# Fitting a minibinder to the loops of Q9VHN3

How does a small protein grip a surface made mostly of loops? This site on the target, UniProt entry Q9VHN3, mixes tyrosines, prolines and aliphatic side chains with charged residues and exposed backbone. A binder must cover the greasy parts while replacing the hydrogen bonds that polar groups would otherwise make with water.

Target sequence: MDPDDDLVLENEAEEIERLQLPEELKKPIDPEEEDERVARIEFNCSGCEMHEMVHYFGRKPPFALGVIYPEDNYVMRDPFQPPPPRWQSKPEYYIAMGTKCSICSKTVCKDPGCSFYYTASFCLPCGKEELKNWPPEAQARIRKQMSVSQGRQT

Starting binder, 102 residues: EPSETVIVIIVGDDPEELEEALEEIVEEAERLGLDFIDQKLDGRIIVLVRNLDERDAERIAELAEELAEELGVEVVVEIVEGLSEIEAFWLAYELLMELEEE

The predicted pose of the binder on its target:
């Protein structure tokens, strides 16, 4: 094998893309892709004071190639990391901030003091009401998570 | 407090075997009520099952090993603690690249 392909000079982002090569990822530089990099969706956690603008709400963020969430998530691109070159076949950096409670639809972040997951996401108040309906093993796991989060917080 | 994440990497040549393995793992995670995310790549599937205790992590790992033998797919399982979602995917990609070096 011979990796001696010195490619034609283009802009710097495309120069990096050629190093791993499958250039079938035609890097589209069009206005819709530029709009997707602008954080336009407001995320406010109802369980704490977290507030951010995020890039996507749904199950399949386009910038996290191949990722499918089991429920809708508020997802932002990491503003402190550049995207990986497309030729690396790795997902772009992102942060899944949170989701909506499956009962009350309040927005909650993923901190265990604000929400937990069992078959769906719940804010703590709603989850506490649903907990008694779950199998004993699940109840024990979730109560342990809630005890660590609530019993030691001030 | 950090929880455990199980990384399951499934590799095979037959897309139907890959999908069957994924479905079995996802069904078990759903049966246990566990948080999961999957990513499908050409010839490969990565599944992250999150918020596990040790017993549930061992159960998912056992299932993955059984599926490898039953379906003839290749499976790598890693149990990690204290990684963010994106850090776990980066580790999965590193493991996958090592596997493909053969």
């Amino acid at each position: 094998m011979d990796p001696d392909d010195d490619l034609v000079l283009e802009n710097e982002a495309e120069e990096i893309e050629r190093l791993q090569l499958p250039e079938e990822l035609k890097k589209p530089i069009d206005p819709e892709e530029e709009d997707e990099r602008v954080a336009r969706i407001e995320f406010n956690c109802s369980g704490c004071e977290m507030h951010e603008m995020v890039h996507y709400f749904g199950r399949k963020p386009p910038f996290a190639l191949g990722v499918i969430y089991p429920e809708d998530n508020y997802v932002m691109r990491d503003p402190f990391q550049p995207p990986p070159p497309r030729w690396q076949s790795k997902p772009e950096y992102y942060i899944a901030m949170g989701t909506k409670c499956s009962i009350c639809s309040k927005t909650v972040c993923k901190d265990p003091g604000c929400s937990f997951y069992y078959t769906a996401s719940f804010c703590l108040p709603c989850g506490k009401e649903e907990l008694k309906n779950w199998p004993p093993e699940a109840q024990a796991r979730i109560r342990k998570q809630m005890s660590v989060s609530q019993g030691r917080q001030t | 407090e950090p929880s455990e994440t199980v990384i399951v990497i499934i590799v095979g040549d037959d897309p139907e075997e890959l999908e069957e393995a994924l479905e079995e793992i996802v069904e078990e995670a759903e049966r246990l009520g566990l948080d999961f995310i999957d990513q499908k790549l050409d010839g490969r599937i990565i599944v992250l099952v999150r918020n596990l205790d040790e017993r549930d992590a061992e159960r998912i790992a056992e299932l993955a090993e059984e599926l490898a033998e039953e379906l003839g797919v290749e499976v790598v399982v890693e149990i990690v603690e204290g990684l963010s979602e994106i850090e776990a995917f980066w580790l999965a990609y590193e493991l996958l690249m090592e596997l493909e070096e053969e």

Nothing here comes from measurement; every structure and outcome is predicted. Each step mutates the baseline, meaning the best design so far, and is compared with it.

## 1. Glu1→Trp

What does a large aromatic side chain do at the binder's N-terminus, where Glu1 only grazes target Val148?

The modelled interface improves greatly, and Trp1 enters the baseline. It rests against target Pro112, while binder Arg50 no longer sits near the like-charged target Lys110. Aromatic rings pair well with proline, so both new packing and reduced repulsion may contribute.

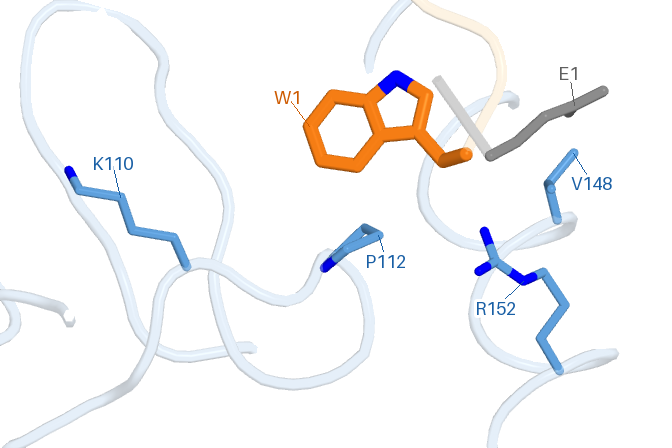
Glu1→Trp, with the old side chain gray, the new one orange, and target Lys110, Pro112, Val148 and Arg152 blue. In every panel, a dashed line is a polar contact in that particular model; the discussion ignores those that don't recur across predictions.

## 2. Leu34→Ile + Ile37→Leu

Can two binder residues trade isomers? Leu34, in a loop, lightly brushes target Tyr117 and Arg141, and Ile37, on strand 2, lies against target Tyr69.

The pair is predicted to impair binding severely and is dropped. The binder has no reliable placement on the target. Since only branching changes, side-chain shape probably matters at one or both positions.

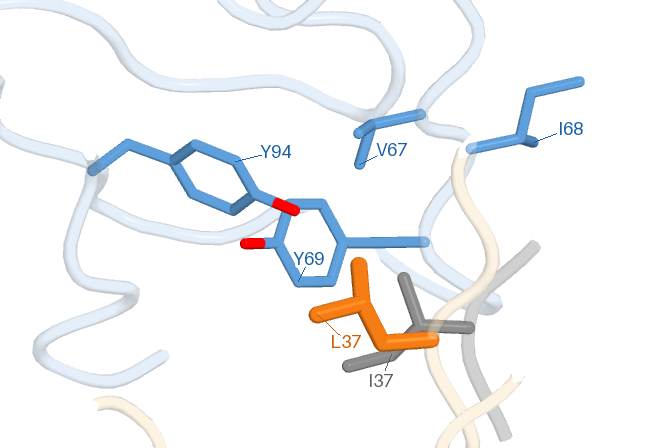
Ile37→Leu beside target Val67, Ile68, Tyr69 and Tyr94.

## 3. Trp1→Pro

What if proline replaces the binder tryptophan that covers target Pro112?

This is expected to hurt badly, so Trp1 stays. No dependable bound arrangement emerges. Losing the broad ring is a plausible cause but an incomplete one, since the starting design also lacks that contact.

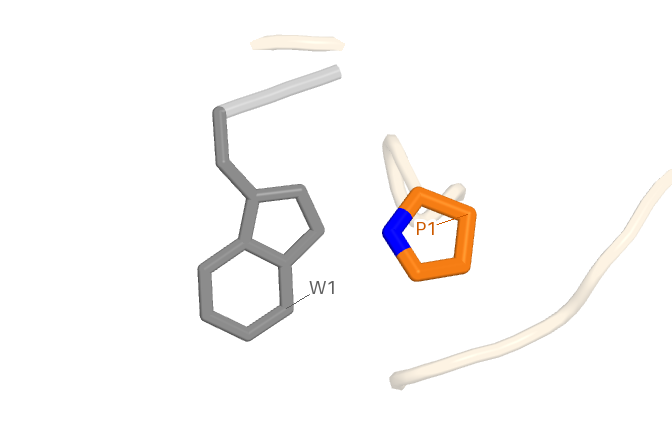
Trp1→Pro, with the old binder overlaid on the new pose and no target residue near enough to draw.

## 4. Asp35→Leu + Glu85→Asp

What happens when one binder acid turns hydrophobic and another shortens? Asp35, on strand 2, touches target Tyr117. Glu85, on helix 3, lies against target Tyr69 and Tyr94 and hydrogen-bonds to both.

The modelled interface deteriorates sharply, leaving no trustworthy complex, and the baseline stands. Aspartate may be too short to reach both tyrosines, though its effect cannot be separated from that of Leu35.

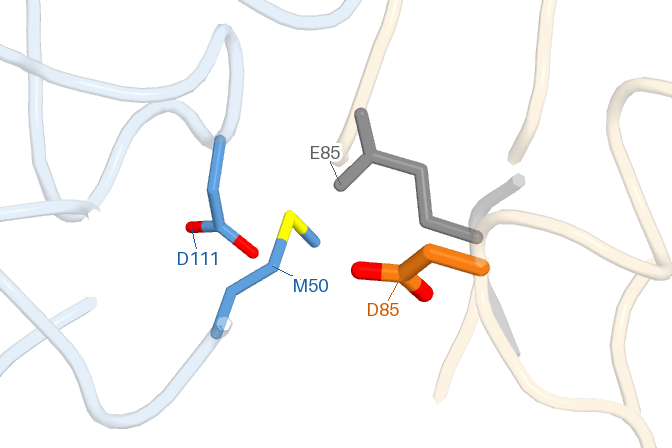
Glu85→Asp with target Met50 and Asp111, the old binder superposed on the new pose.

## 5. Asp35→Met + Gln39→Ile

How does the binder fare with a greasier strand 2? Asp35 contacts target Tyr117, while Gln39 hydrogen-bonds to the backbone of target Leu65 and leans on Gly66 and Val67.

Together the mutations are predicted to improve binding, and both are kept. Met35 reaches target Pro70 as well as Tyr117. Ile39 gives up the hydrogen bond but retains the packing. Binder Lys40, Leu41 and Phe89 gain contacts with target Ile68, Leu65 and Pro91, respectively, while binder Trp90 leaves target Lys90. Nonpolar side chains probably suit this hydrophobic stretch, but neither mutation can claim the credit alone.

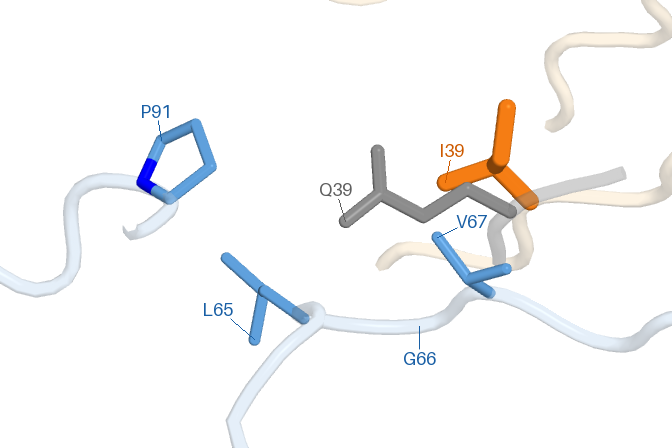
Gln39→Ile among target Leu65, Gly66, Val67 and Pro91.

## 6. Leu34→Asp + Ile39→Gln

What follows from making two binder positions polar? Leu34 skims target Tyr117 and Arg141, and Ile39 covers target Gly66 and Val67.

The combination is expected to hurt greatly and is set aside. No convincing docked position remains. Glutamine at 39 is tolerated in earlier baselines, so suspicion falls on Asp34, whose charge may disturb the binder's own packing, although the reversion could also contribute.

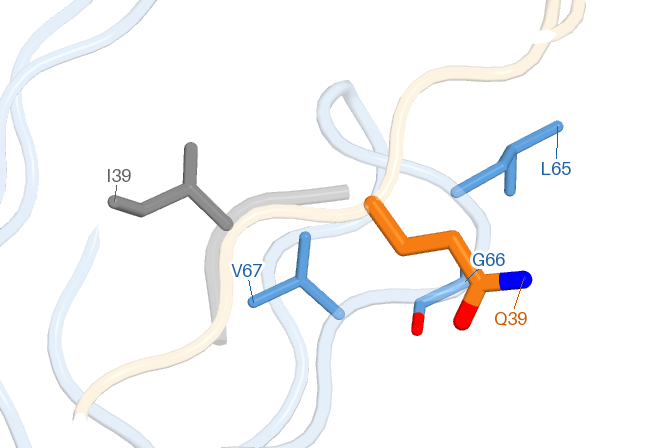
Ile39→Gln with target Leu65, Gly66 and Val67, the old binder laid over the new pose.

## 7. Leu34→Ile + Ile39→Gln

What if the same reversion comes with a hydrophobic residue at 34? Again, binder Leu34 has only glancing contact with target Tyr117 and Arg141, and Ile39 sits on target Gly66 and Val67.

The modelled interface deteriorates drastically, with the binder's position unresolved, and neither mutation is kept. Ile34 also appears in step 2, hinting that this loop dislikes branching next to the backbone, but neither step isolates it.

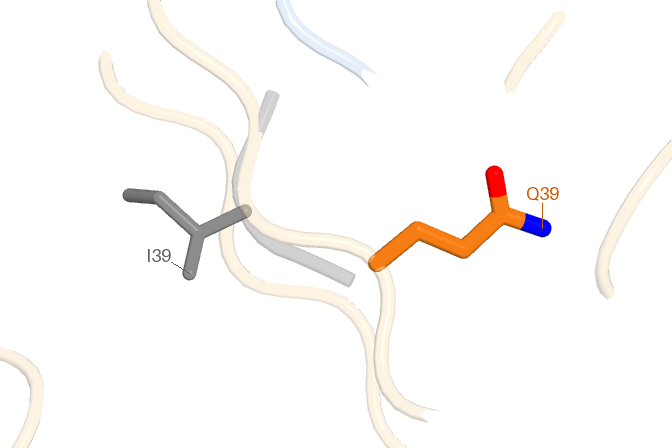
Ile39→Gln, with the old binder superposed on the new pose and no target residue within drawing range.

## 8. Gly33→Ala + Ile39→Gln

How does an added methyl group in the binder's loop combine with glutamine at 39? Gly33 shares a backbone hydrogen bond with target Thr119, and Ile39 meets target Gly66 and Val67.

These mutations are predicted to impair binding heavily, and the baseline is unchanged. There is no credible bound geometry to inspect. Glycine may permit a backbone shape needed to meet Thr119, though the accompanying mutation clouds that inference.

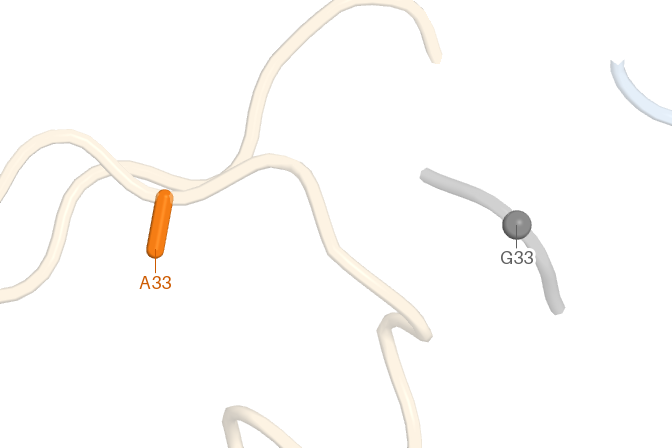
Gly33→Ala, with the old binder overlaid on the new pose and no target residue close enough to show.

## 9. Trp90→Gln

What does a smaller, polar side chain do on binder helix 3, where Trp90 rests on target Pro91 and Tyr93?

It is expected to help, and Gln90 joins the baseline. It keeps the contact with target Tyr93 and hydrogen-bonds to the backbone of Pro91. The binder's own Tyr93 now meets target Lys90, and Trp1 exchanges target Val148 for Lys110 and Asp111. A slim amide probably satisfies exposed backbone while letting neighbors settle.

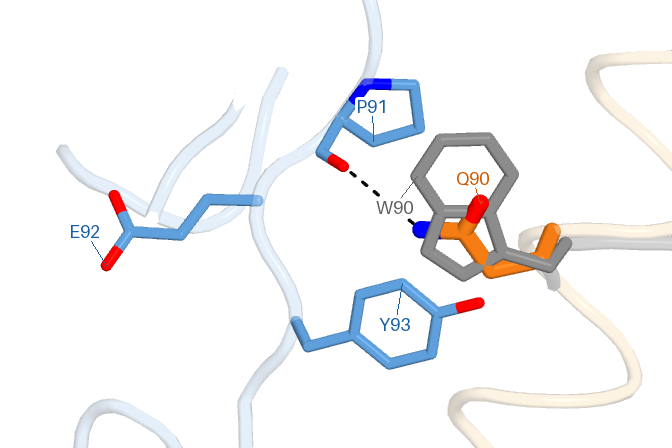
Trp90→Gln next to target Pro91, Glu92 and Tyr93.

## 10. Leu41→Gln + Glu85→Leu

What if one binder position gains polarity and another loses it? Leu41 touches target Leu65, and Glu85 hydrogen-bonds to target Tyr69 and Tyr94.

The modelled interface deteriorates severely, and both mutations are discarded. The binder cannot be placed with confidence. Leucine cannot reproduce the glutamate's hydrogen bonds, and glutamine is a poorer partner for Leu65, so either could be responsible.

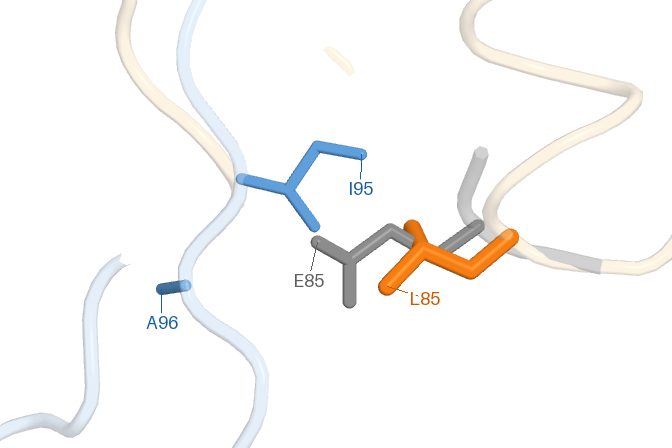
Glu85→Leu with target Ile95 and Ala96, the old binder aligned onto the new pose.

## 11. Leu41→Trp

Does size matter where binder Leu41, on strand 2, meets target Leu65?

Tryptophan is predicted to impair binding, so leucine remains. Trp41 still contacts Leu65 but finds no new partner, while binder Trp1 slips from target Lys110 and Asp111 back to Val148. The bulk may shift how the binder sits, though the local contacts do not explain the loss.

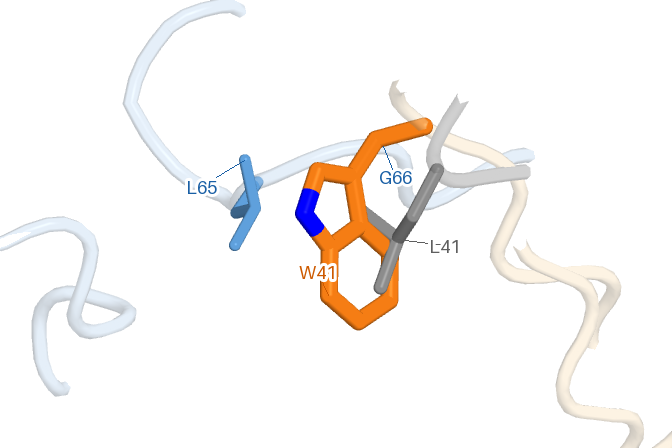
Leu41→Trp beside target Leu65 and Gly66.

## 12. Gln90→Tyr

How does a ring with a hydroxyl compare with binder Gln90, which bonds to the backbone of target Pro91 and touches target Tyr93?

The swap is expected to hurt, and Gln90 is retained. Tyr90 preserves both interactions and adds packing against target Lys90 and Pro91, and binder Trp1 picks up target Cys109. However, binder Glu85, Phe89 and Tyr93 lose packing against target Tyr94, Val67 and Lys90, respectively. With both tryptophan and tyrosine trailing glutamine, bulk here seems to cost contacts elsewhere.

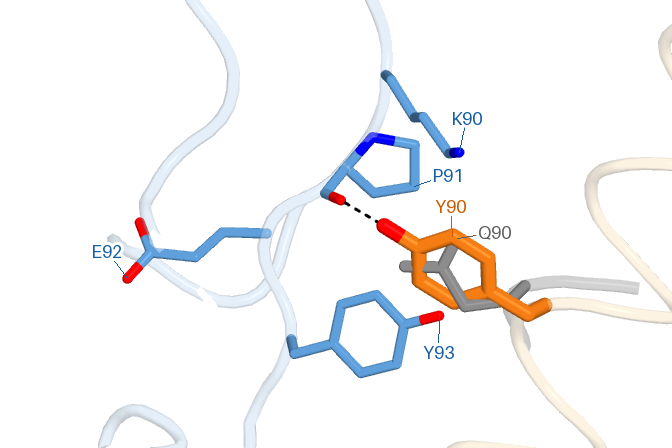
Gln90→Tyr with target Lys90, Pro91, Glu92 and Tyr93.

## 13. Ile86→Gly

What comes of removing the side chain of binder Ile86, which lies on target Tyr93 and Tyr94?

The modelled interface probably deteriorates, and Ile86 stays. Gly86 hardly reaches the tyrosines. Other contacts rearrange: binder Met35 loses target Pro70, for example, and Trp1 trades target Lys110 for Arg152. Reduced burial and a more flexible helix 3 could explain a decline.

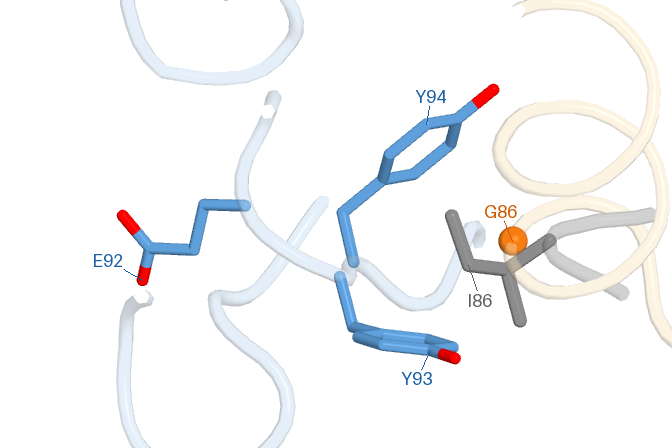
Ile86→Gly near target Glu92, Tyr93 and Tyr94.

## 14. Leu32→Gln + Glu85→Val

What happens when two binder helices change together? Leu32, on helix 1, hydrogen-bonds through its backbone to target Arg141, and Glu85 bridges target Tyr69 and Tyr94.

The pair is predicted to impair binding greatly and is not adopted. No well-defined complex results. Valine cannot hydrogen-bond to the tyrosines through its side chain, and Gln32 might unsettle its helix, but their shares are unknown.

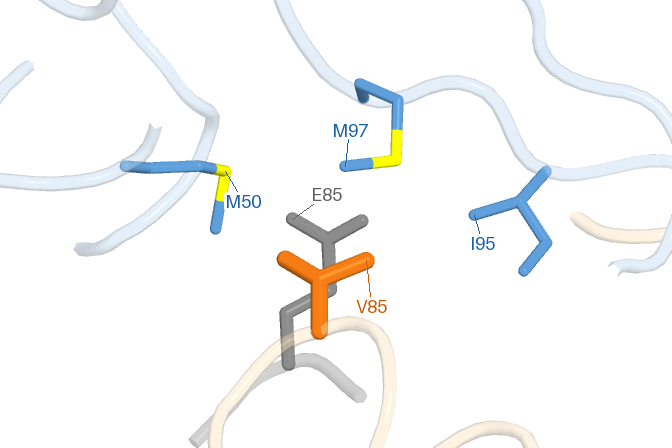
Glu85→Val with target Met50, Ile95 and Met97, the old binder laid over the new pose.

## What does this target want from a binder?

The best design overall carries Glu1→Trp + Asp35→Met + Gln39→Ile + Trp90→Gln. Its modelled interface is confidently defined and improves greatly on the start.

Final sequence: WPSETVIVIIVGDDPEELEEALEEIVEEAERLGLMFIDIKLDGRIIVLVRNLDERDAERIAELAEELAEELGVEVVVEIVEGLSEIEAFQLAYELLMELEEE

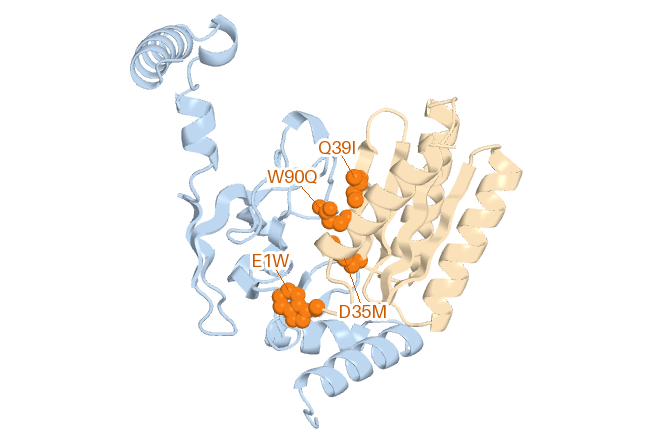
The final complex, with the target pale blue, the binder pale orange and side chains that differ from the start as orange spheres.

The predictions favor a binder strand running along target residues 65–70, with binder Asp38 and Lys40 making backbone hydrogen bonds to target Ile68 and Gly66. Hydrophobic binder side chains surround those bonds: Met35, Phe36, Ile37, Ile39 and Leu41. They also favor a broad aromatic at binder position 1 against target Pro112. Binder Asp56 adds a salt bridge to target Arg141, although no step tests it.

On binder helix 3, the preferred pattern is glutamate at 85 to reach target Tyr69 and Tyr94, probably a substantial hydrophobic side chain at 86, and a slender hydrogen-bond donor at 90. Binder Phe89 and Tyr93 supply rings around target Pro91.

The predictions disfavor proline at binder position 1, tryptophan at 41 and large aromatics at 90. Binder Gly33, Leu34 and Glu85 are safest left alone: every variant altering them is expected to bind far worse, though each also carries a second mutation.